Sequence edits in a minibinder against a DUF503 domain-containing protein

The target was a DUF503 domain-containing protein from Pseudomonadota.

Target sequence: MPFSRIDNLPEGTLDADVWVAVVSLHLPEAQSLKGRRALVHPIVERAAKAGFAAADLSKGDRWQRAELAFAAVGRPGSGLKDRLSLFVDDLSRDPRLALLDVALEER

Starting binder sequence: QRSYRYAKNGDPSPKQIGNTLYIRPERISSDRTRAVELEIPSDVVVDRDTELFERDGKAYLRLSDGREVQLDNPEAAELIQ

Predicted starting complex, target first:
């Protein structure tokens, strides 16, 4: 008997929500690219603990600015967008940084 | 006129770092938020008693001593409205 192709499953039964947050930060304490990394690394670590993937997208010549992306995957209806949004919002509790731009996108 | 308060535990609107003020709108859940970044005079200190308000299309801080400092920034005025 030939194997059936998985692409015959009903639409939506294996769907996952994917959300991405792109965040721009101001880091007025950073005095070097190394200094920027020291501020960004704990953020990436916190994202991982919260179950998010994180990427440092920063360009190399503006050490007082950081560009970060966070991504989450989850079941539809699991509140994924809200969890990601709250994680990003909580970054602003750090007195050493400011959120300049936050964009959330479903992918 | 709307008034923003410095949130307890350093929550960030309005937030001062050095001579720079950041005003972040309440999050809109669907799309995007963007802070307004502006310079403030070096003798201005934003604290828990500082009020951010709009008057006649312009943004102001009311400091705890009662002094009003105009924020010469059209984006800040639009954000408060």
């Amino acid at each position: 008997m030939p194997f059936s192709r998985i692409d015959n499953l009903p639409e939506g039964t294996l769907d996952a929500d994917v959300w991405v947050a792109v965040v721009s930060l101001h880091l007025p304490e950073a005095q070097s690219l190394k200094g920027r990394r020291a501020l960004v690394h704990p953020i990436v670590e916190r994202a991982a603990k919260a179950g998010f993937a994180a990427a440092d997208l920063s360009k190399g010549d503006r050490w007082q600015r950081a560009e970060l992306a966070f991504a989450a995957v989850g079941r539809p209806g699991s509140g994924l967008k809200d969890r990601l949004s709250l994680f990003v919002d909580d970054l602003s509790r750090d007195p050493r940084l400011a959120l300049l731009d936050v964009a959330l996108e479903e992918r | 006129q709307r008034s923003y308060r410095y949130a307890k535990n350093g929550d960030p609107s309005p937030k001062q770092i050095g001579n720079t003020l950041y005003i972040r709108p309440e999050r809109i859940s669907s799309d995007r938020t963007r802070a307004v970044e502006l310079e403030i005079p070096s003798d201005v200190v934003v604290d828990r008693d500082t009020e951010l308000f709009e008057r006649d299309g312009k943004a102001y801080l009311r400091l705890s001593d009662g002094r009003e400092v105009q924020l010469d920034n059209p984006e800040a005025a639009e954000l408060i409205q």

No binding measurements entered this work; every structure and outcome was predicted.

Under the binder edits T33V, E37D and V45I, predicted binding was worse than for the starting design, which remained the baseline. In the binder's fourth strand, T33 had made a backbone hydrogen bond with target V102, and E37 a salt bridge with target R65; the loop residue V45 had no steady contact. The mutant could not be placed reliably on the target, so the responsible edit was unclear.

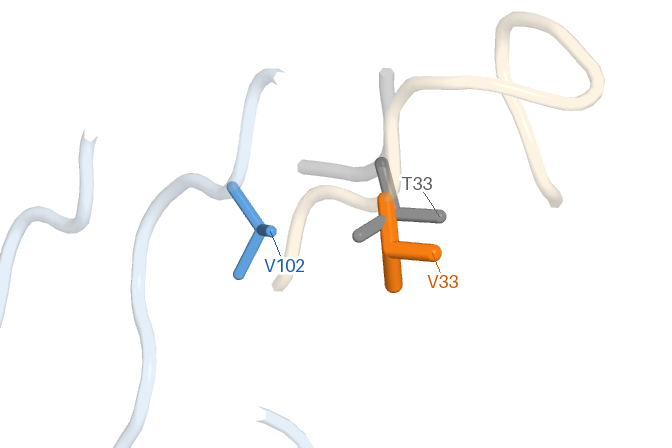
Binder edit T33V beside target V102, with the old side chain in gray, the new one in orange and the target in blue. Each close-up shows one of several predicted models, with close polar atoms joined by dashes; a bond that most other predictions lack is treated as absent in the text.

Once I17T, R27M and T33S were introduced, the design became a weaker binder in the prediction, and the edits were dropped. Binder I17, in the second strand, had rested against target P28 and L97, while binder T33 paired with target V102 and the loop residue R27 had no regular partner. No dependable complex emerged. A smaller, polar threonine may have covered the nonpolar patch poorly, although I17T was not tested alone.

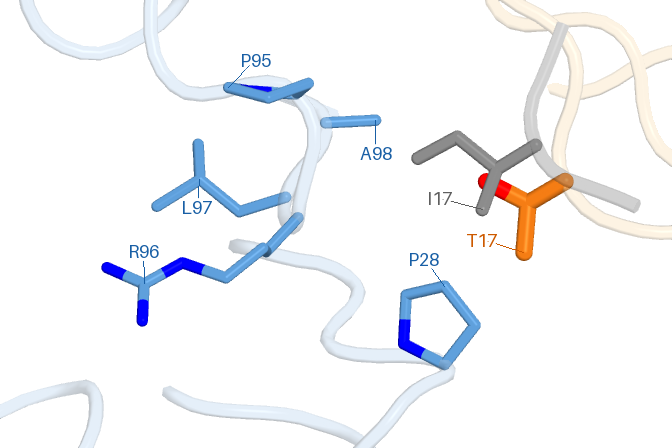
I17T with target P28, L97 and their neighbors, the mutant superimposed on the earlier pose.

P12L, T33V and R48E amounted to a predicted improvement and became the baseline. Binder V33 kept the backbone bond to target V102, which needs no threonine hydroxyl. In the binder's second strand, L12 lost the proline's faint contact with target S92, and loop position 48 stayed unengaged. Elsewhere, binder R24 gained a hydrogen bond to target S92, and binder R32 lost its packing with target A103. No single edit could be credited, but valine was evidently acceptable at position 33.

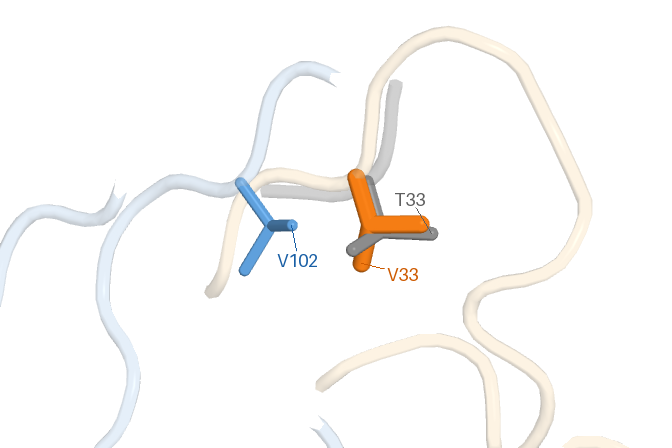
T33V beside target V102.

V33M with R34V, compared with the baseline, was predicted to reduce affinity sharply and was discarded. Both positions lay in the binder's fourth strand, where V33 had bonded to the backbone of target V102 and R34 had lain against target D101. The mutant's binding mode was uncertain. Methionine favors strands less than valine does, and R34V removed a positive charge beside an aspartate; either could have contributed.

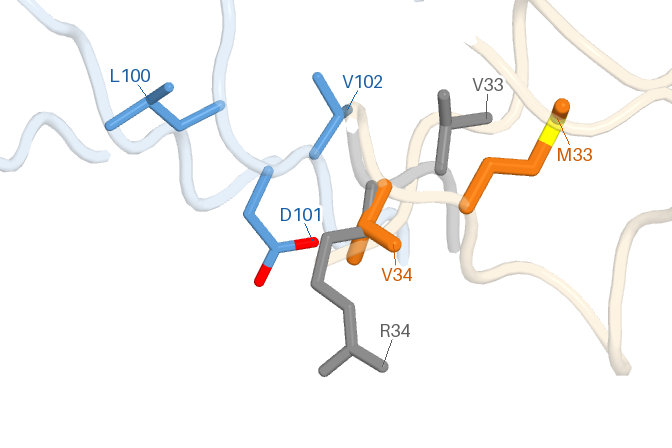
V33M and R34V with target L100, D101 and V102.

Against the baseline, S3T with Y4R gave stronger computed binding and was carried forward. Neither binder position 3, in the N-terminal loop, nor position 4, in the first strand, contacted the target steadily before or after. Binder R32 regained its packing with target A103, but the contacts offered no direct explanation for the gain.

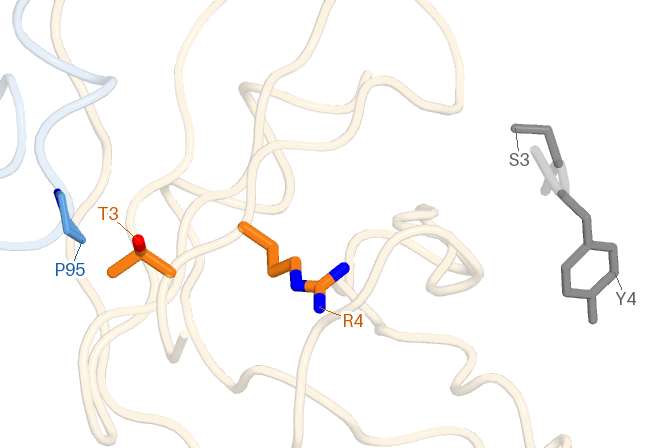
Y4R and S3T with target P95, the old binder superimposed on the new pose.

Under E37D alone, predicted binding was better, and the edit was kept. Shortening this fourth-strand side chain preserved its charge but removed its salt bridge with target R65, while binder R32 gained packing against target D101. The bridge thus appeared dispensable, and its loss may have let the strand settle differently. Two of the first mutant's edits had now been accepted, suggesting that its setback came from V45I or from the combination in that background.

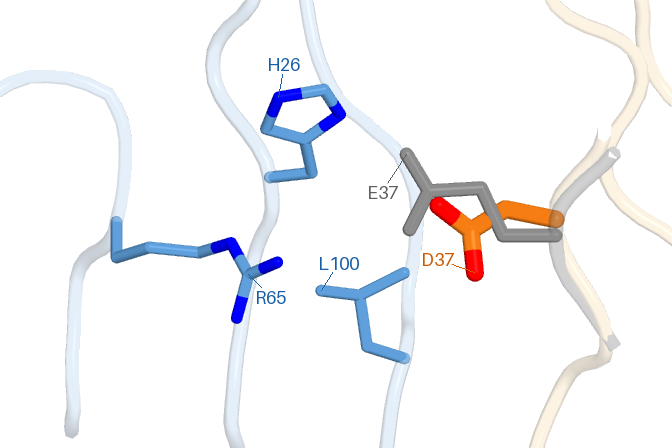
E37D with target H26, R65 and L100.

Once K15A, D31N and R34Q were introduced, the design became a far weaker binder by prediction and was set aside. Binder K15, in the second strand, had hydrogen-bonded to the backbone of target S92, D94 and L97. The binder's loop residue D31 had formed a salt bridge with target K81 and a backbone bond with target L104, and binder R34 a salt bridge with target D101. No trustworthy complex was obtained. Removing all three charges probably cost polar anchoring, though their shares could not be separated.

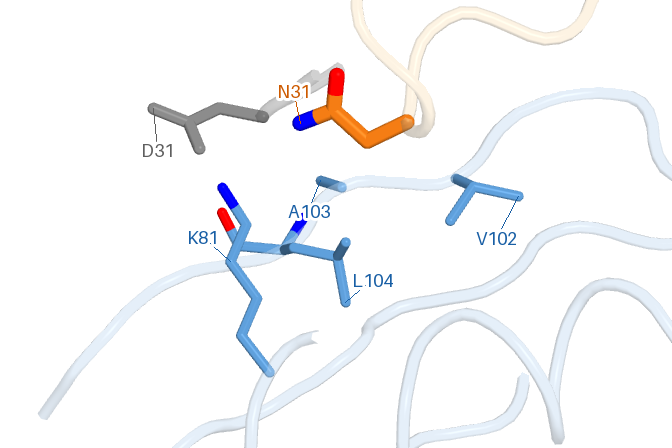
D31N with target K81, V102, A103 and L104, the mutant superimposed on the earlier pose.

R4F, E26T and A35R added up to a large predicted setback, leaving the baseline unchanged. Binder R4 had lacked a steady partner, and the loop residue E26 had only grazed target D89. Binder A35, in the fourth strand, had both paired with the backbone of target L100 and nestled against that residue. The mutant had no well-defined placement. A long, charged arginine plausibly fitted this close nonpolar site badly, but the other edits were not excluded.

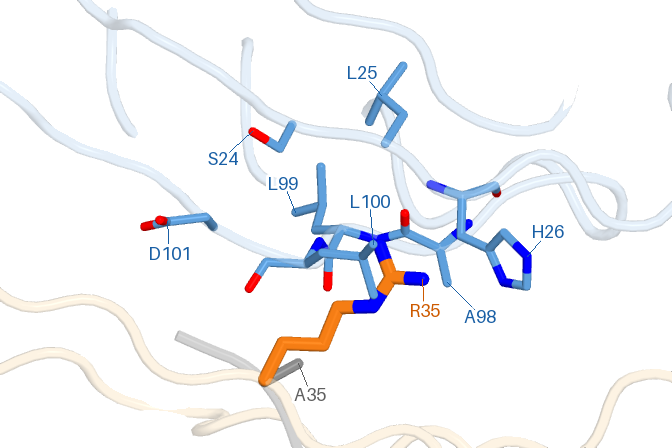
A35R with target residues including H26, L99 and L100, the mutant superimposed on the earlier pose.

K8F with S29D, compared with the baseline, was expected to reduce affinity greatly and was not retained. Binder K8, in the first strand, had made no lasting contact, and the loop residue S29 had only brushed target K81. The mutant could not be positioned with confidence, and these sparse contacts did not explain the loss.

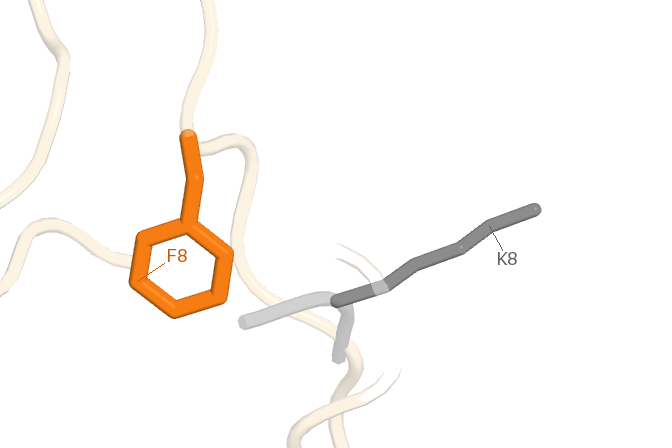
K8F, the mutant superimposed on the earlier pose, with no target residue near enough to draw.

Relative to the baseline, N9S with P14L was modelled as stronger, and both edits were adopted. These positions, in the binder's first and second strands, had no steady target contact in either form. Proline lacks a backbone amide hydrogen and often distorts strands, so replacing it may have steadied the segment carrying binder K15. The contacts themselves gave no explanation.

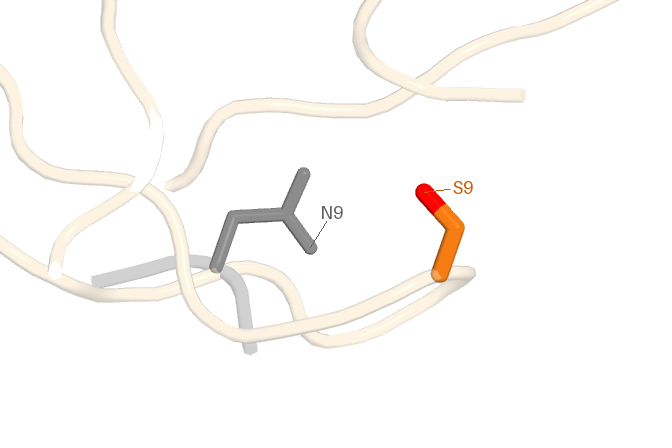
N9S, the old binder superimposed on the new pose, with no target residue near enough to draw.

Under R24E and A35V, predicted binding was far worse, and the baseline stood. Binder R24, in the third strand, had formed a salt bridge with target D89, hydrogen-bonded to target S92 and leaned on target L99. Glutamate would bring a negative charge toward that aspartate, while a branched valine at binder position 35 might crowd the backbone pairing with target L100. Without a reliable complex, both explanations remained inferences.

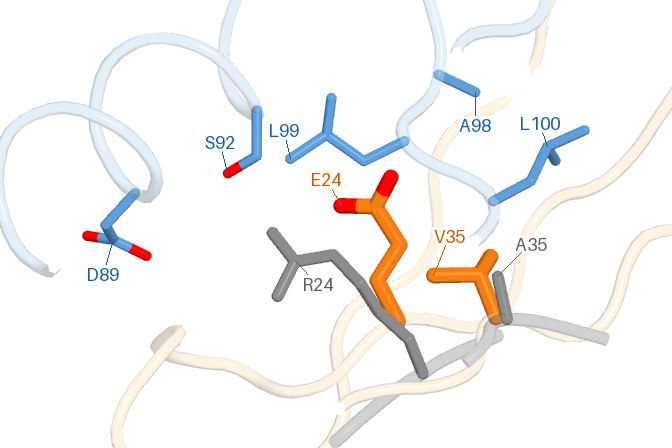
A35V and R24E with target D89, S92, A98, L99 and L100.

Once S30D and A35N were introduced, the design was predicted to be a much weaker binder and was dropped. The binder's loop residue S30 had lightly touched target K81 and L104, and A35 had held its close contact with target L100. Again no credible placement emerged. Arginine, valine and asparagine at position 35 had now all accompanied large losses, suggesting little room there, although each came with other edits.

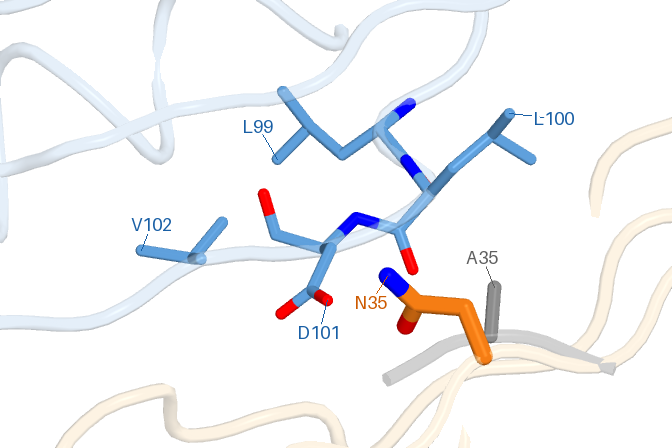
A35N with target L99 through V102, the mutant superimposed on the earlier pose.

R5G, S29D and Q70E together yielded a computed improvement and formed the new baseline. Binder positions 5 and 70, in the first and seventh strands, had no steady contacts before or after. Binder S29 had skimmed target K81, S85 and L104, whereas D29 skimmed only K81. Binder R4 gained a salt bridge with target E29 and packing against target P95, perhaps because the neighboring glycine freed it to turn, while binder R24 lost its bridge to target D89. The earlier loss with S29D therefore more likely reflected K8F or the sequence context.

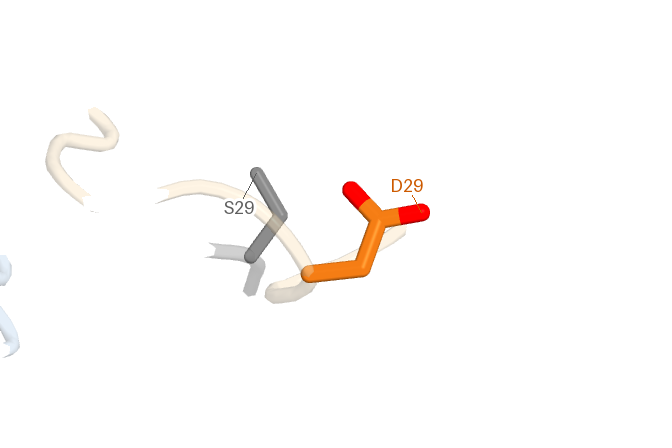
S29D, with no target residue near enough to draw.

R24W with R32N, compared with the baseline, was predicted to reduce affinity substantially and was rejected. Binder W24 spread across target L99 through V102 but lacked the arginine's hydrogen bond to target S92. In the fourth strand, binder R32 had formed a salt bridge with target D101 and lain against D101 and A103; N32 only grazed target V102 and A103. Other contacts shifted too: binder R4 lost target P95, binder I17 lost target L97, and binder I28 exchanged a hydrogen bond to target S85 for packing. The added aromatic surface apparently did not offset the losses.

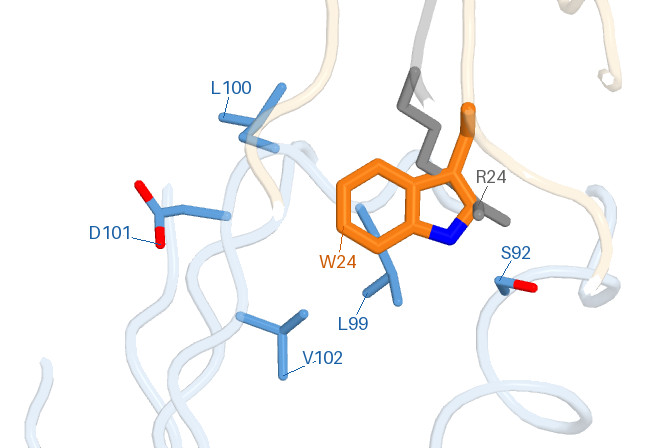
R24W with target S92 and L99 through V102.

Against the baseline, D37F was about equivalent in predicted binding, so D37 stayed. The aspartate had scarcely reached target L100, whereas phenylalanine packed against it. This fourth-strand position thus seemed to tolerate a large nonpolar group without profiting from the extra contact.

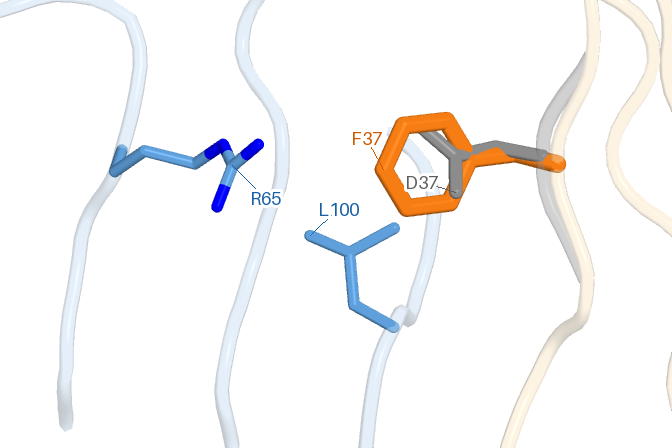
D37F with target R65 and L100.

Under R2K, K15R and I17Y, computed binding was far worse, and none of the edits was kept. Binder R15 retained the hydrogen bonds to the backbone of target S92, D94 and L97. Binder Y17 kept the packing with target P28 and L97, extended it to A98, and added hydrogen bonds to the backbone of target P95 and L97. The binder's loop position 2 lost a marginal contact with target E29, and binder R4 no longer rested on target P95. These small losses did not readily explain so large a decline; the bulkier residues may have strained the fit.

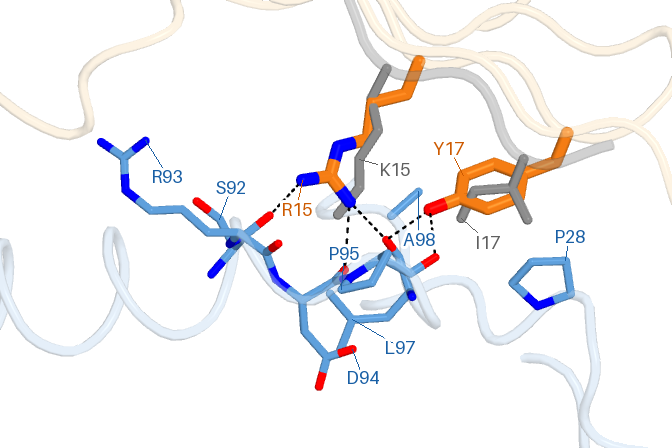
I17Y and K15R with target P28, S92 through P95, L97 and A98.

The best design was the baseline established by R5G, S29D and Q70E, which also carried S3T, Y4R, N9S, P12L, P14L, T33V, E37D and R48E. It was predicted to bind far better than the starting design, and its interface was modelled with confidence.

Final binder sequence: QRTRGYAKSGDLSLKQIGNTLYIRPERIDSDRVRAVDLEIPSDVVVDEDTELFERDGKAYLRLSDGREVELDNPEAAELIQ

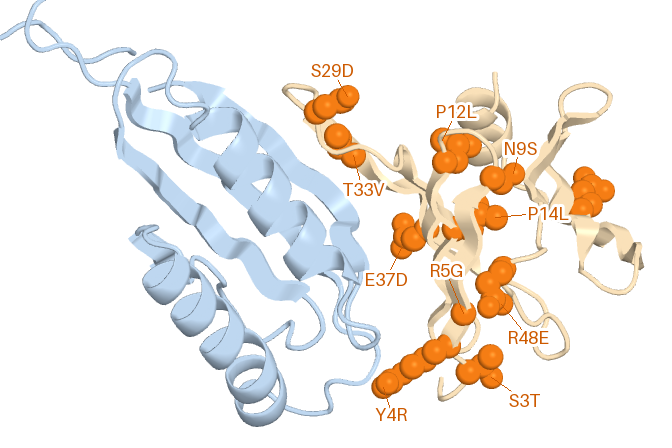
The final complex, with the target in pale blue, the binder in pale orange and side chains differing from the start as orange spheres.

Overall, the predictions favored a binder that paired its backbone with the target strand at L100, V102 and L104, here through binder A35, V33 and D31. The preferred side chains were a small one at position 35, a strand-forming one at 33, an acid at 31 facing target K81, and arginines at 32 and 34 beside target D101. Around this segment, binder K15 donated hydrogen bonds to the target backbone, aliphatic I17 covered target P28 and L97, and R24 reached target S92 and L99. Binder R4 added contacts with target E29 and P95. Binder Y22, against target H26, A98 and L100, and binder I28, against target V88 and D89, were never varied.

The predictions disfavored mutants that enlarged binder position 35, replaced R24 or I17, or removed the charges at 15, 31, 32 and 34, although these lessons all came from combined edits. They required no salt bridge to target R65 or D89, and did not reliably reward added aromatic contact. They favored preserving the paired strand and its charged neighbors while varying the periphery, where several gains arose but some edits also accompanied large losses.